The target was a Rieske (2Fe-2S) protein from the Bacteroidota/Chlorobiota group.

Target sequence: MMNEATQKLCKVTELHESEGKRFIVNGEDIAVFKVGEKIHAIGNICPHQHAAAIYTGFIEDGHVYCPIHGWRFDLETGQKDSGNRGLKIYPVEIKNGHVWVTVENEEPHWKW

Starting nanobody, numbered sequentially: EVQLVESGGGLVQAGGSLRLSCVASGINLSKNMNAWYRQPPGNERDWVATIVKEFTYYADSVKGRFTVSRDNAKNTLYLQMNSLEPEDTATYYCWDPKGRIWGQGTLVTVSS

Predicted structure:
Amino acid sequence: MMNEATQKLCKVTELHESEGKRFIVNGEDIAVFKVGEKIHAIGNICPHQHAAAIYTGFIEDGHVYCPIHGWRFDLETGQKDSGNRGLKIYPVEIKNGHVWVTVENEEPHWKW
Amino acid sequence: EVQLVESGGGLVQAGGSLRLSCVASGINLSKNMNAWYRQPPGNERDWVATIVKEFTYYADSVKGRFTVSRDNAKNTLYLQMNSLEPEDTATYYCWDPKGRIWGQGTLVTVSS
């Protein structure tokens, strides 16, 4: 069995334009946003102060702004500013009116 | 054009209170993330507080003493500062991510 978890998060109709929702999926803290017709799942922990605040952030020009220190991240790539990786991007699927996210795991540390 | 104008700074004794205002024009604060920053003499700007949607966030150094708020009808951001300490001495700036602009600042001096 793969070390991935695909989990149902919510109905698409529960997501409102540019509003974030927070989900804990397989130990991952995830922020989910609807922007236009696209749904994004991005890491919710702001790397600057390790605060679980991205889901409350402001959306503009395909980016989410962390409310702490104003860092911004590309919703498609997770990159902070030009070229730097900032936040993880999670695959999203829409099935039967529901939003599903896939969380990939590496092999557990306790595995030899 | 987008402008942010801070006011309400001044000289105050330790333990005192001040209320700062930031009036915005050319942008609607009610839909934005807005923040207060401060620059102590000879130092870099430090984040103080953010309001975004219904969420507020505070730097540890000001929690319990400062309150950020917004009056959407007046397009004005506020910072209520209580129990002021000499270490709060700084020029205070408001910030808006949509215009990526700063106000001109208002000086707060806290005497012992």

All structures and binding effects described here were computed, not measured.

## Round 1: position 100

Binder arginine 100, in CDR3, was changed to tyrosine. It had sat near the like-charged target Arg72. The variant was predicted to bind about as well as the parent sequence, which was retained. Tyr100 only grazed target Tyr65, Arg72 and Asp81, and removing the apparent repulsion brought no clear benefit.

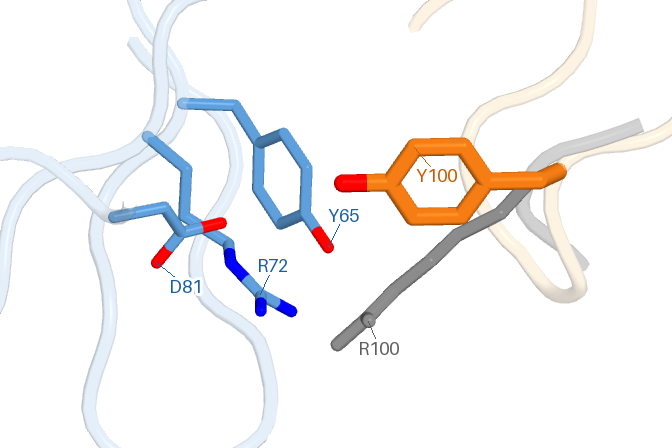
Arginine 100 to tyrosine near target Tyr65, Arg72 and Asp81, with the old side chain gray, the new one orange and target residues blue. Here and below, any dashes link polar atoms that lie close in one sampled model; a bond that most other predictions lack is treated as absent in the text.

## Round 2: position 50

Binder threonine 50, in CDR2, was changed to valine. It had rested against target Pro67 and hydrogen-bonded to its backbone. This binder fell far below the parent sequence in predicted binding and was dropped. No reliable pose emerged. Valine has nearly threonine's shape but no hydroxyl, so the hydrogen bond probably mattered.

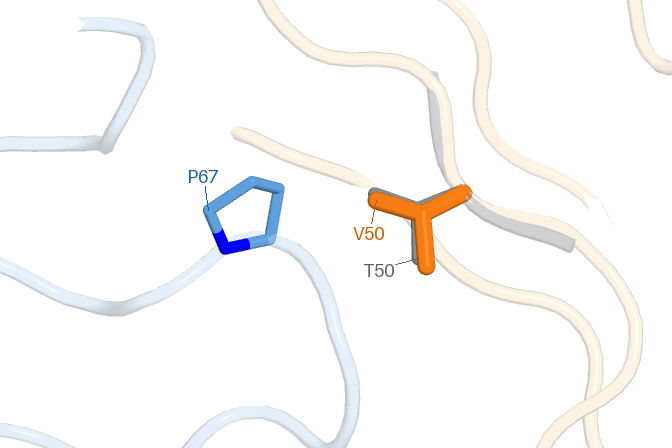
Threonine 50 to valine, overlaid on the earlier pose beside target Pro67.

## Round 3: position 31

Binder lysine 31, in CDR1, was changed to proline. It had only brushed target Phe58. The computed binding verdict was strongly unfavorable, and the variant was discarded. It could not be placed with confidence. So slight a contact did not explain this, but proline restricts the backbone and may have distorted the loop.

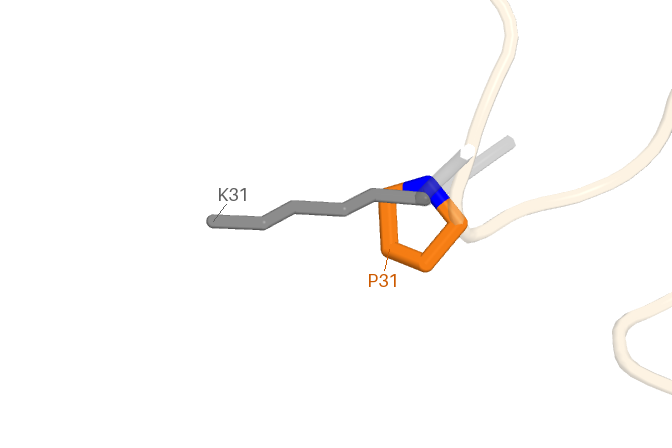
Lysine 31 to proline, overlaid on the earlier pose, with no target residue close enough to draw.

## Round 4: positions 55, 57 and 100

The binder's phenylalanine 55 was changed to tyrosine, tyrosine 57 to threonine and arginine 100 to glutamate. In CDR2, Phe55 had lain against target Tyr55 and Thr56, while Tyr57 had contacted target Ala53, Thr56, Pro67 and Ile68 and hydrogen-bonded to Thr56. Arg100 had been near target Arg72.

In predicted binding, the set stood far below the parent sequence and was rejected. No dependable pose was found. Losing the broadly packed ring at 57 was a plausible cause, though no substitution was isolated.

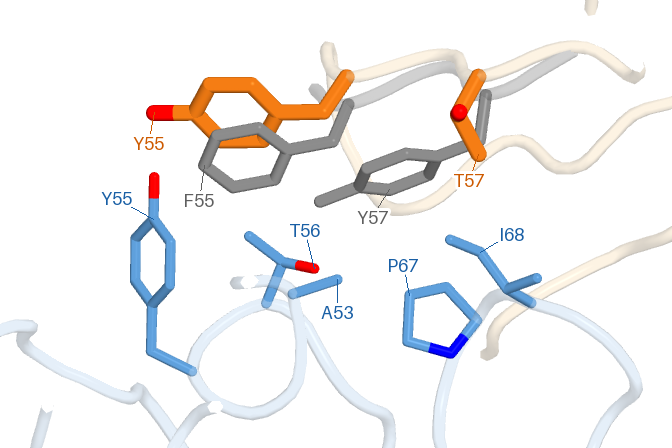
Tyrosine 57 to threonine and phenylalanine 55 to tyrosine, overlaid on the earlier pose with target Ala53, Tyr55, Thr56, Pro67 and Ile68.

## Round 5: position 97

Binder proline 97, in CDR3, was changed to valine. It had leaned on target Tyr65. The substitution strengthened the predicted interaction, and the variant became the parent sequence.

Val97 contacted both Phe58 and Tyr65 of the target, suggesting that a compact, branched hydrophobe suited these rings. The gain came even though binder Tyr37 lost its hydrogen bond to the target His69 backbone and binder Trp95 left target Gly70.

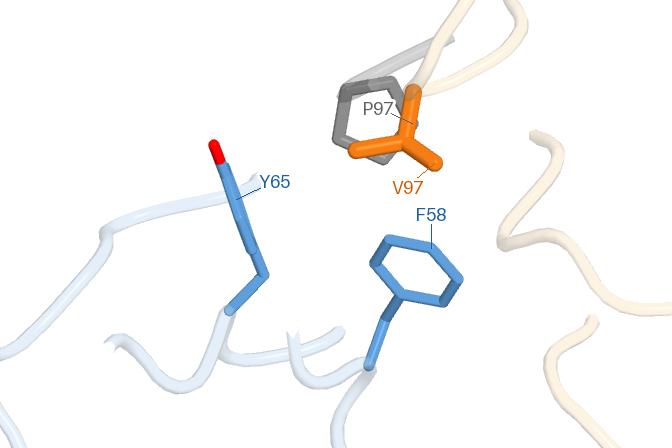
Proline 97 to valine, with target Phe58 and Tyr65.

## Round 6: position 55

Binder phenylalanine 55, which covered target Tyr55 and Thr56, was changed to serine. Benchmarked against the parent sequence, the variant ranked far lower for predicted binding and was set aside. Its placement was uncertain. A small polar side chain probably could not replace the ring's packing on this helical patch.

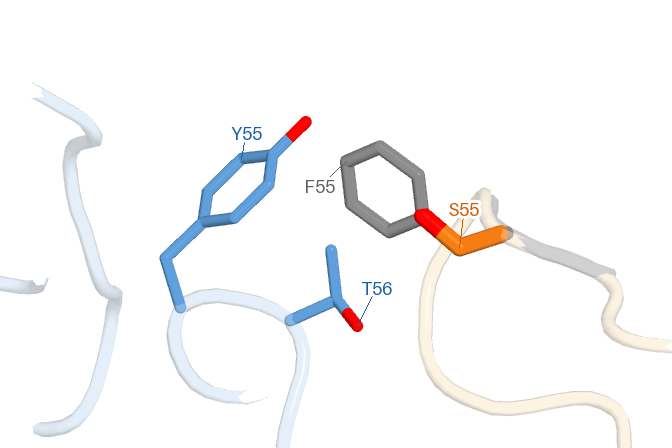
Phenylalanine 55 to serine, overlaid on the earlier pose with target Tyr55 and Thr56.

## Round 7: position 57

Binder tyrosine 57 was changed to tryptophan. It had touched target Ala53, Thr56, Pro67 and Ile68, with a hydrogen bond to Thr56. The variant was predicted to be better able to bind and became the parent sequence. Trp57 kept the same partners and the hydrogen bond. Its larger ring may have covered this mostly nonpolar surface more fully while still offering a donor.

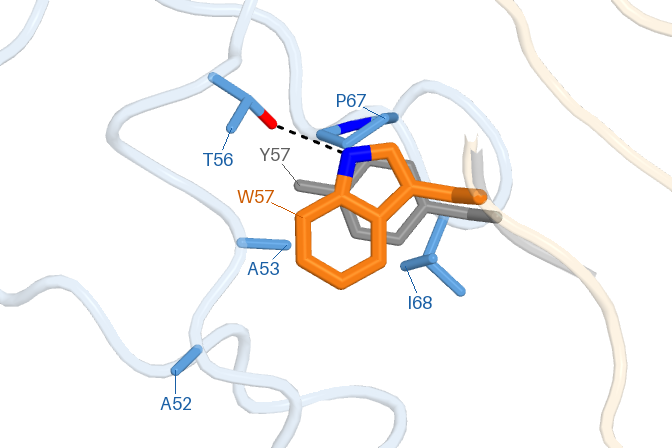
Tyrosine 57 to tryptophan, with target Ala52, Ala53, Thr56, Pro67 and Ile68.

## Round 8: position 50

Binder threonine 50, packed against target Pro67 and bonded to its backbone, was changed to isoleucine. This binder was predicted to underperform the parent sequence by a wide margin and was dropped. No trustworthy pose resulted. As with valine, nonpolar bulk apparently could not substitute for the hydroxyl.

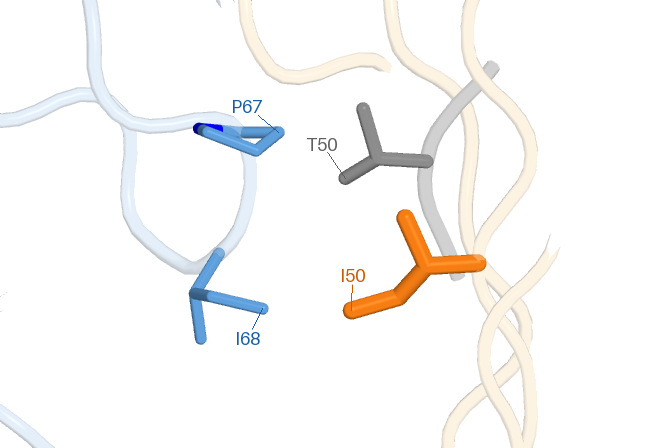
Threonine 50 to isoleucine, with target Pro67 and Ile68.

## Round 9: position 97

Binder valine 97, seated against target Phe58 and Tyr65, was changed to phenylalanine. The modelled binding verdict was unfavorable, so valine stayed.

Phe97 lay against target Gly70 instead. Elsewhere, binder Met33 lost contact with target Cys66, binder Lys53 its hydrogen bond to the target Gly57 backbone, and binder Lys98 its salt bridge with target Glu60. The ring was probably too large for valine's site and shifted the interface.

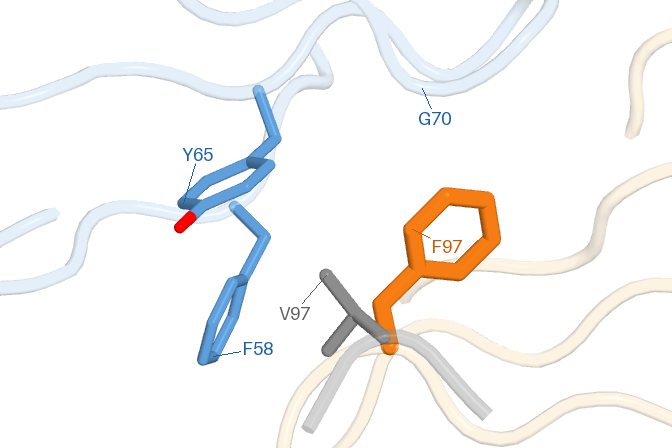
Valine 97 to phenylalanine, with target Phe58, Tyr65 and Gly70.

## Round 10: positions 32, 98 and 100

The binder's asparagine 32 was changed to threonine, lysine 98 to arginine and arginine 100 to glutamine. Asn32 had skimmed target Phe58, Lys98 had packed against target Glu60 and formed a salt bridge with it, and Arg100 by then had no lasting contact. The set outperformed the parent sequence in predicted binding and replaced it.

Arg98 kept the salt bridge and packed against target Phe58, while Thr32 still skimmed that ring and Gln100 stayed unengaged. Arginine's flat, charged tip can suit an aromatic ring beside an acid, but the gain could be credited only to the whole set.

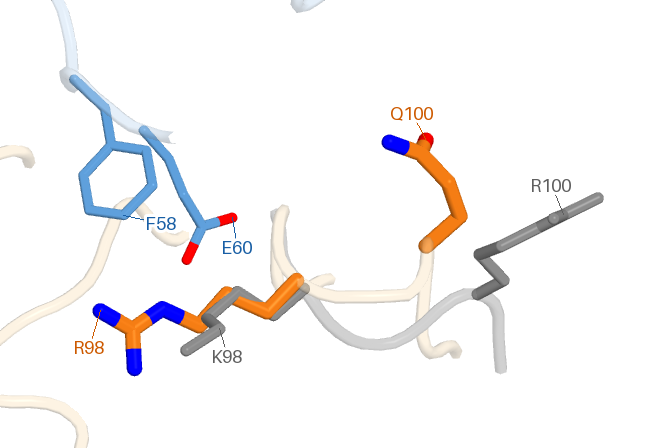
Lysine 98 to arginine and arginine 100 to glutamine, with target Phe58 and Glu60.

## Round 11: position 33

Binder methionine 33, in CDR1, was changed to glutamate. It had nestled among target Phe58, Tyr65, Cys66 and Pro67. The substitution greatly weakened the predicted interaction and was rejected. The model found no convincing pose, probably because burying a charge among these largely nonpolar residues was costly.

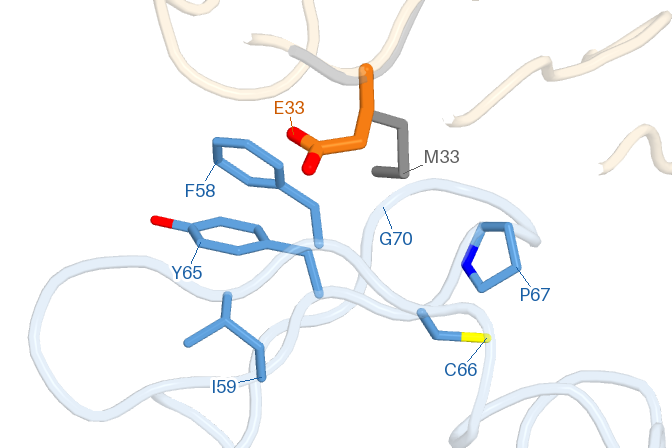
Methionine 33 to glutamate, overlaid on the earlier pose with target Phe58, Ile59, Tyr65, Cys66, Pro67 and Gly70.

## Round 12: positions 28, 34 and 97

The binder's asparagine 28 was changed to isoleucine, asparagine 34 to methionine and valine 97 to threonine. Neither CDR1 asparagine had touched the target consistently, whereas Val97 had contacted target Phe58 and Tyr65. Against the parent sequence, the variant ranked lower for predicted binding and was not kept.

Ile28 and Met34 made no stable contacts, and Thr97 held only Tyr65. Added polarity at 97 may have cost the Phe58 packing, though the other substitutions could have contributed.

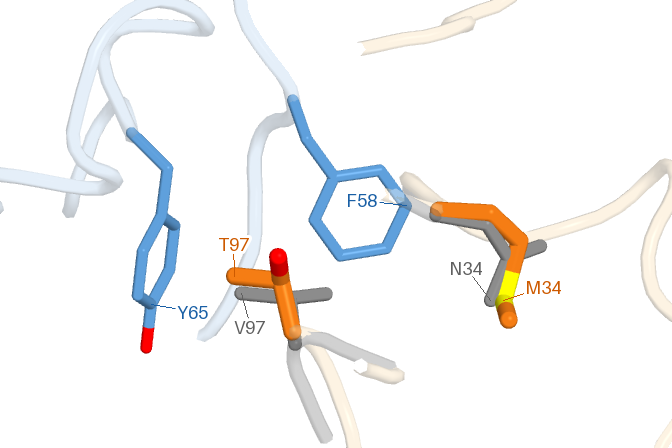
Valine 97 to threonine and asparagine 34 to methionine, with target Phe58 and Tyr65.

## Round 13: position 55

Binder phenylalanine 55, lying on target Tyr55 and Thr56, was changed to leucine. The variant was expected to be much less able to bind and was discarded. Leu55 reached only Thr56, and binder Lys53 lost its hydrogen bond to the target Gly57 backbone. Hydrophobicity alone seemed insufficient here, and reaching target Tyr55 probably required the ring.

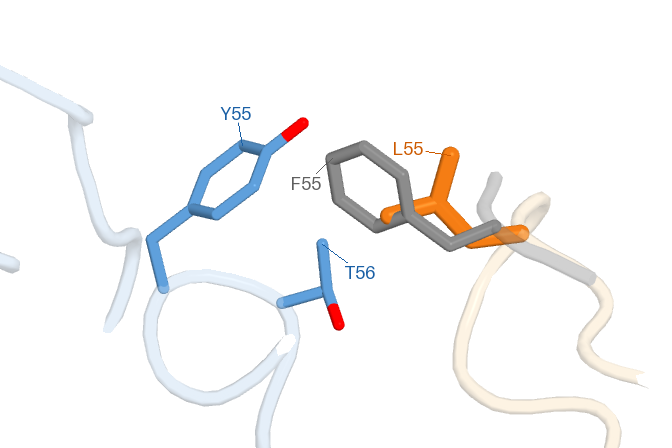
Phenylalanine 55 to leucine, with target Tyr55 and Thr56.

## Round 14: positions 52, 55 and 98

The binder's valine 52 was changed to glutamate, phenylalanine 55 to glycine and arginine 98 to methionine. Val52 and Arg98 had flanked target Phe58, Arg98 had paired with target Glu60, and Phe55 had covered target Tyr55 and Thr56.

This binder trailed the parent sequence badly in predicted binding and was dropped. It had no credible pose. Losing the ring, losing the salt bridge or adding a charge beside Phe58 could each have been responsible.

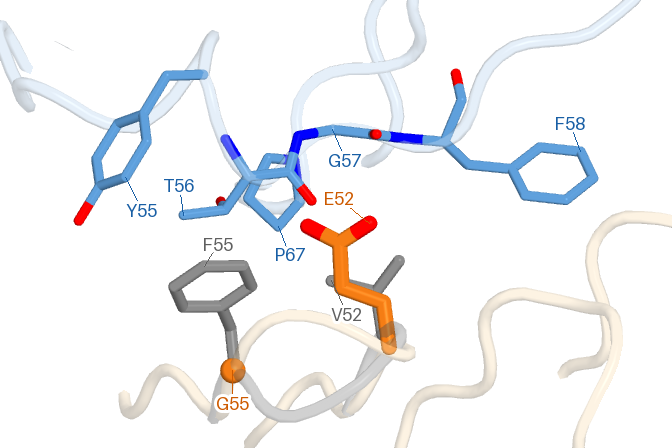
Valine 52 to glutamate and phenylalanine 55 to glycine, overlaid on the earlier pose with target Tyr55, Thr56, Gly57, Phe58 and Pro67.

## Round 15: positions 34, 53 and 97

The binder's asparagine 34 was changed to methionine, lysine 53 to arginine and valine 97 to threonine. Asn34 had no persistent contact, Lys53 in CDR2 had hydrogen-bonded to the backbones of target Ser18 and Gly57, and Val97 had touched target Phe58 and Tyr65. The computed binding verdict was unfavorable, and the parent sequence stood.

Arg53 gave up those bonds and rested on target Glu19. Met34 remained unengaged, Thr97 again held only Tyr65, and binder Met33 lost that target residue. Since Met34 and Thr97 also featured in round 12, arginine could not be singled out.

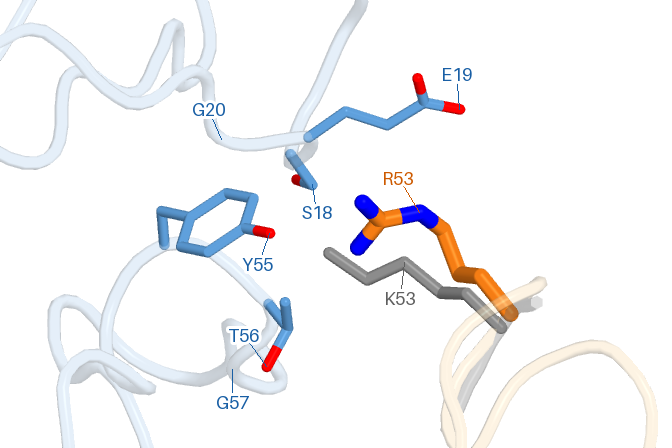
Lysine 53 to arginine, with target Ser18, Glu19, Gly20, Tyr55, Thr56 and Gly57.

## Round 16: positions 50, 97 and 98

The binder's threonine 50 was changed to serine, valine 97 to glycine and arginine 98 to serine. Thr50 had packed and hydrogen-bonded at target Pro67, Val97 had met target Phe58 and Tyr65, and Arg98 had engaged target Phe58 and Glu60.

The set stood far behind the parent sequence in predicted binding and was rejected. No pose was well supported. The shorter side chains presumably sacrificed packing and the salt bridge, so whether serine alone could serve at 50 remained open.

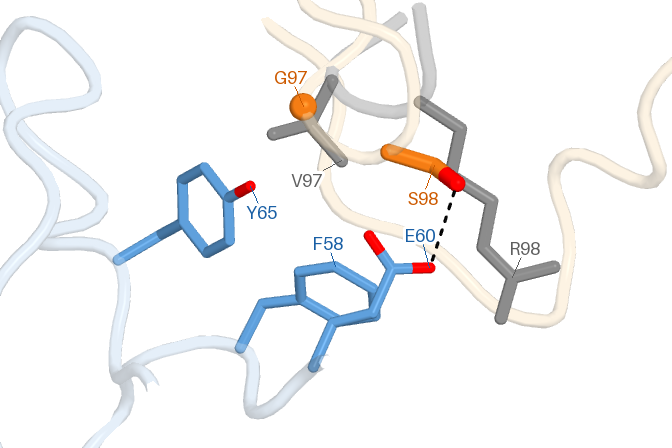
Arginine 98 to serine and valine 97 to glycine, with target Phe58, Glu60 and Tyr65.

## Round 17: position 52

Binder valine 52, which rested on target Phe58, was changed to tyrosine. The substitution sharply weakened the predicted interaction and was not kept. Tyr52 contacted target Gly57 and Phe58, but binder Lys53 lost its backbone hydrogen bonds to target Ser18 and Gly57, and binder Met33 left target Cys66. The bulky ring probably displaced its neighbors.

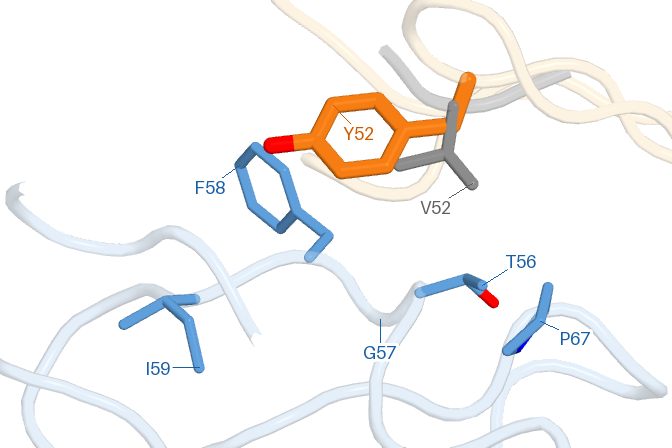
Valine 52 to tyrosine, with target Thr56, Gly57, Phe58, Ile59 and Pro67.

## What the predictions favored

The best design came from round 10 and carried Thr32, Trp57, Val97, Arg98 and Gln100. Its predicted binding far exceeded that of the starting nanobody, with moderate confidence in the modelled interface.

Final sequence: EVQLVESGGGLVQAGGSLRLSCVASGINLSKTMNAWYRQPPGNERDWVATIVKEFTWYADSVKGRFTVSRDNAKNTLYLQMNSLEPEDTATYYCWDVRGQIWGQGTLVTVSS

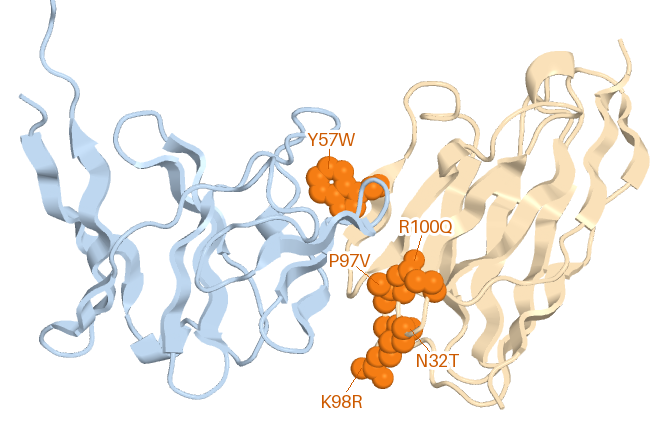
The final complex, with the target pale blue, the binder pale orange and side chains that differ from the start as orange spheres.

The predictions favored aromatic rings in the binder's CDR2: phenylalanine at 55 against target Tyr55 and Thr56, and tryptophan at 57 across target Ala53, Thr56, Pro67 and Ile68. Around target Phe58 and Tyr65, they favored modest nonpolar side chains, namely binder Met33, Val52 and Val97. Framework Trp47, never varied, covered target Ile68 and His69.

The favored polar anchors were binder Thr50 at the target Pro67 backbone, Lys53 at the target Ser18 and Gly57 backbones, and Arg98 paired with target Glu60, although the last two were never varied alone. The predictions argued against removing the hydroxyl at binder position 50 or the ring at 55, placing an acid at 33 or proline at 31, and crowding 52 or 97 with an aromatic side chain.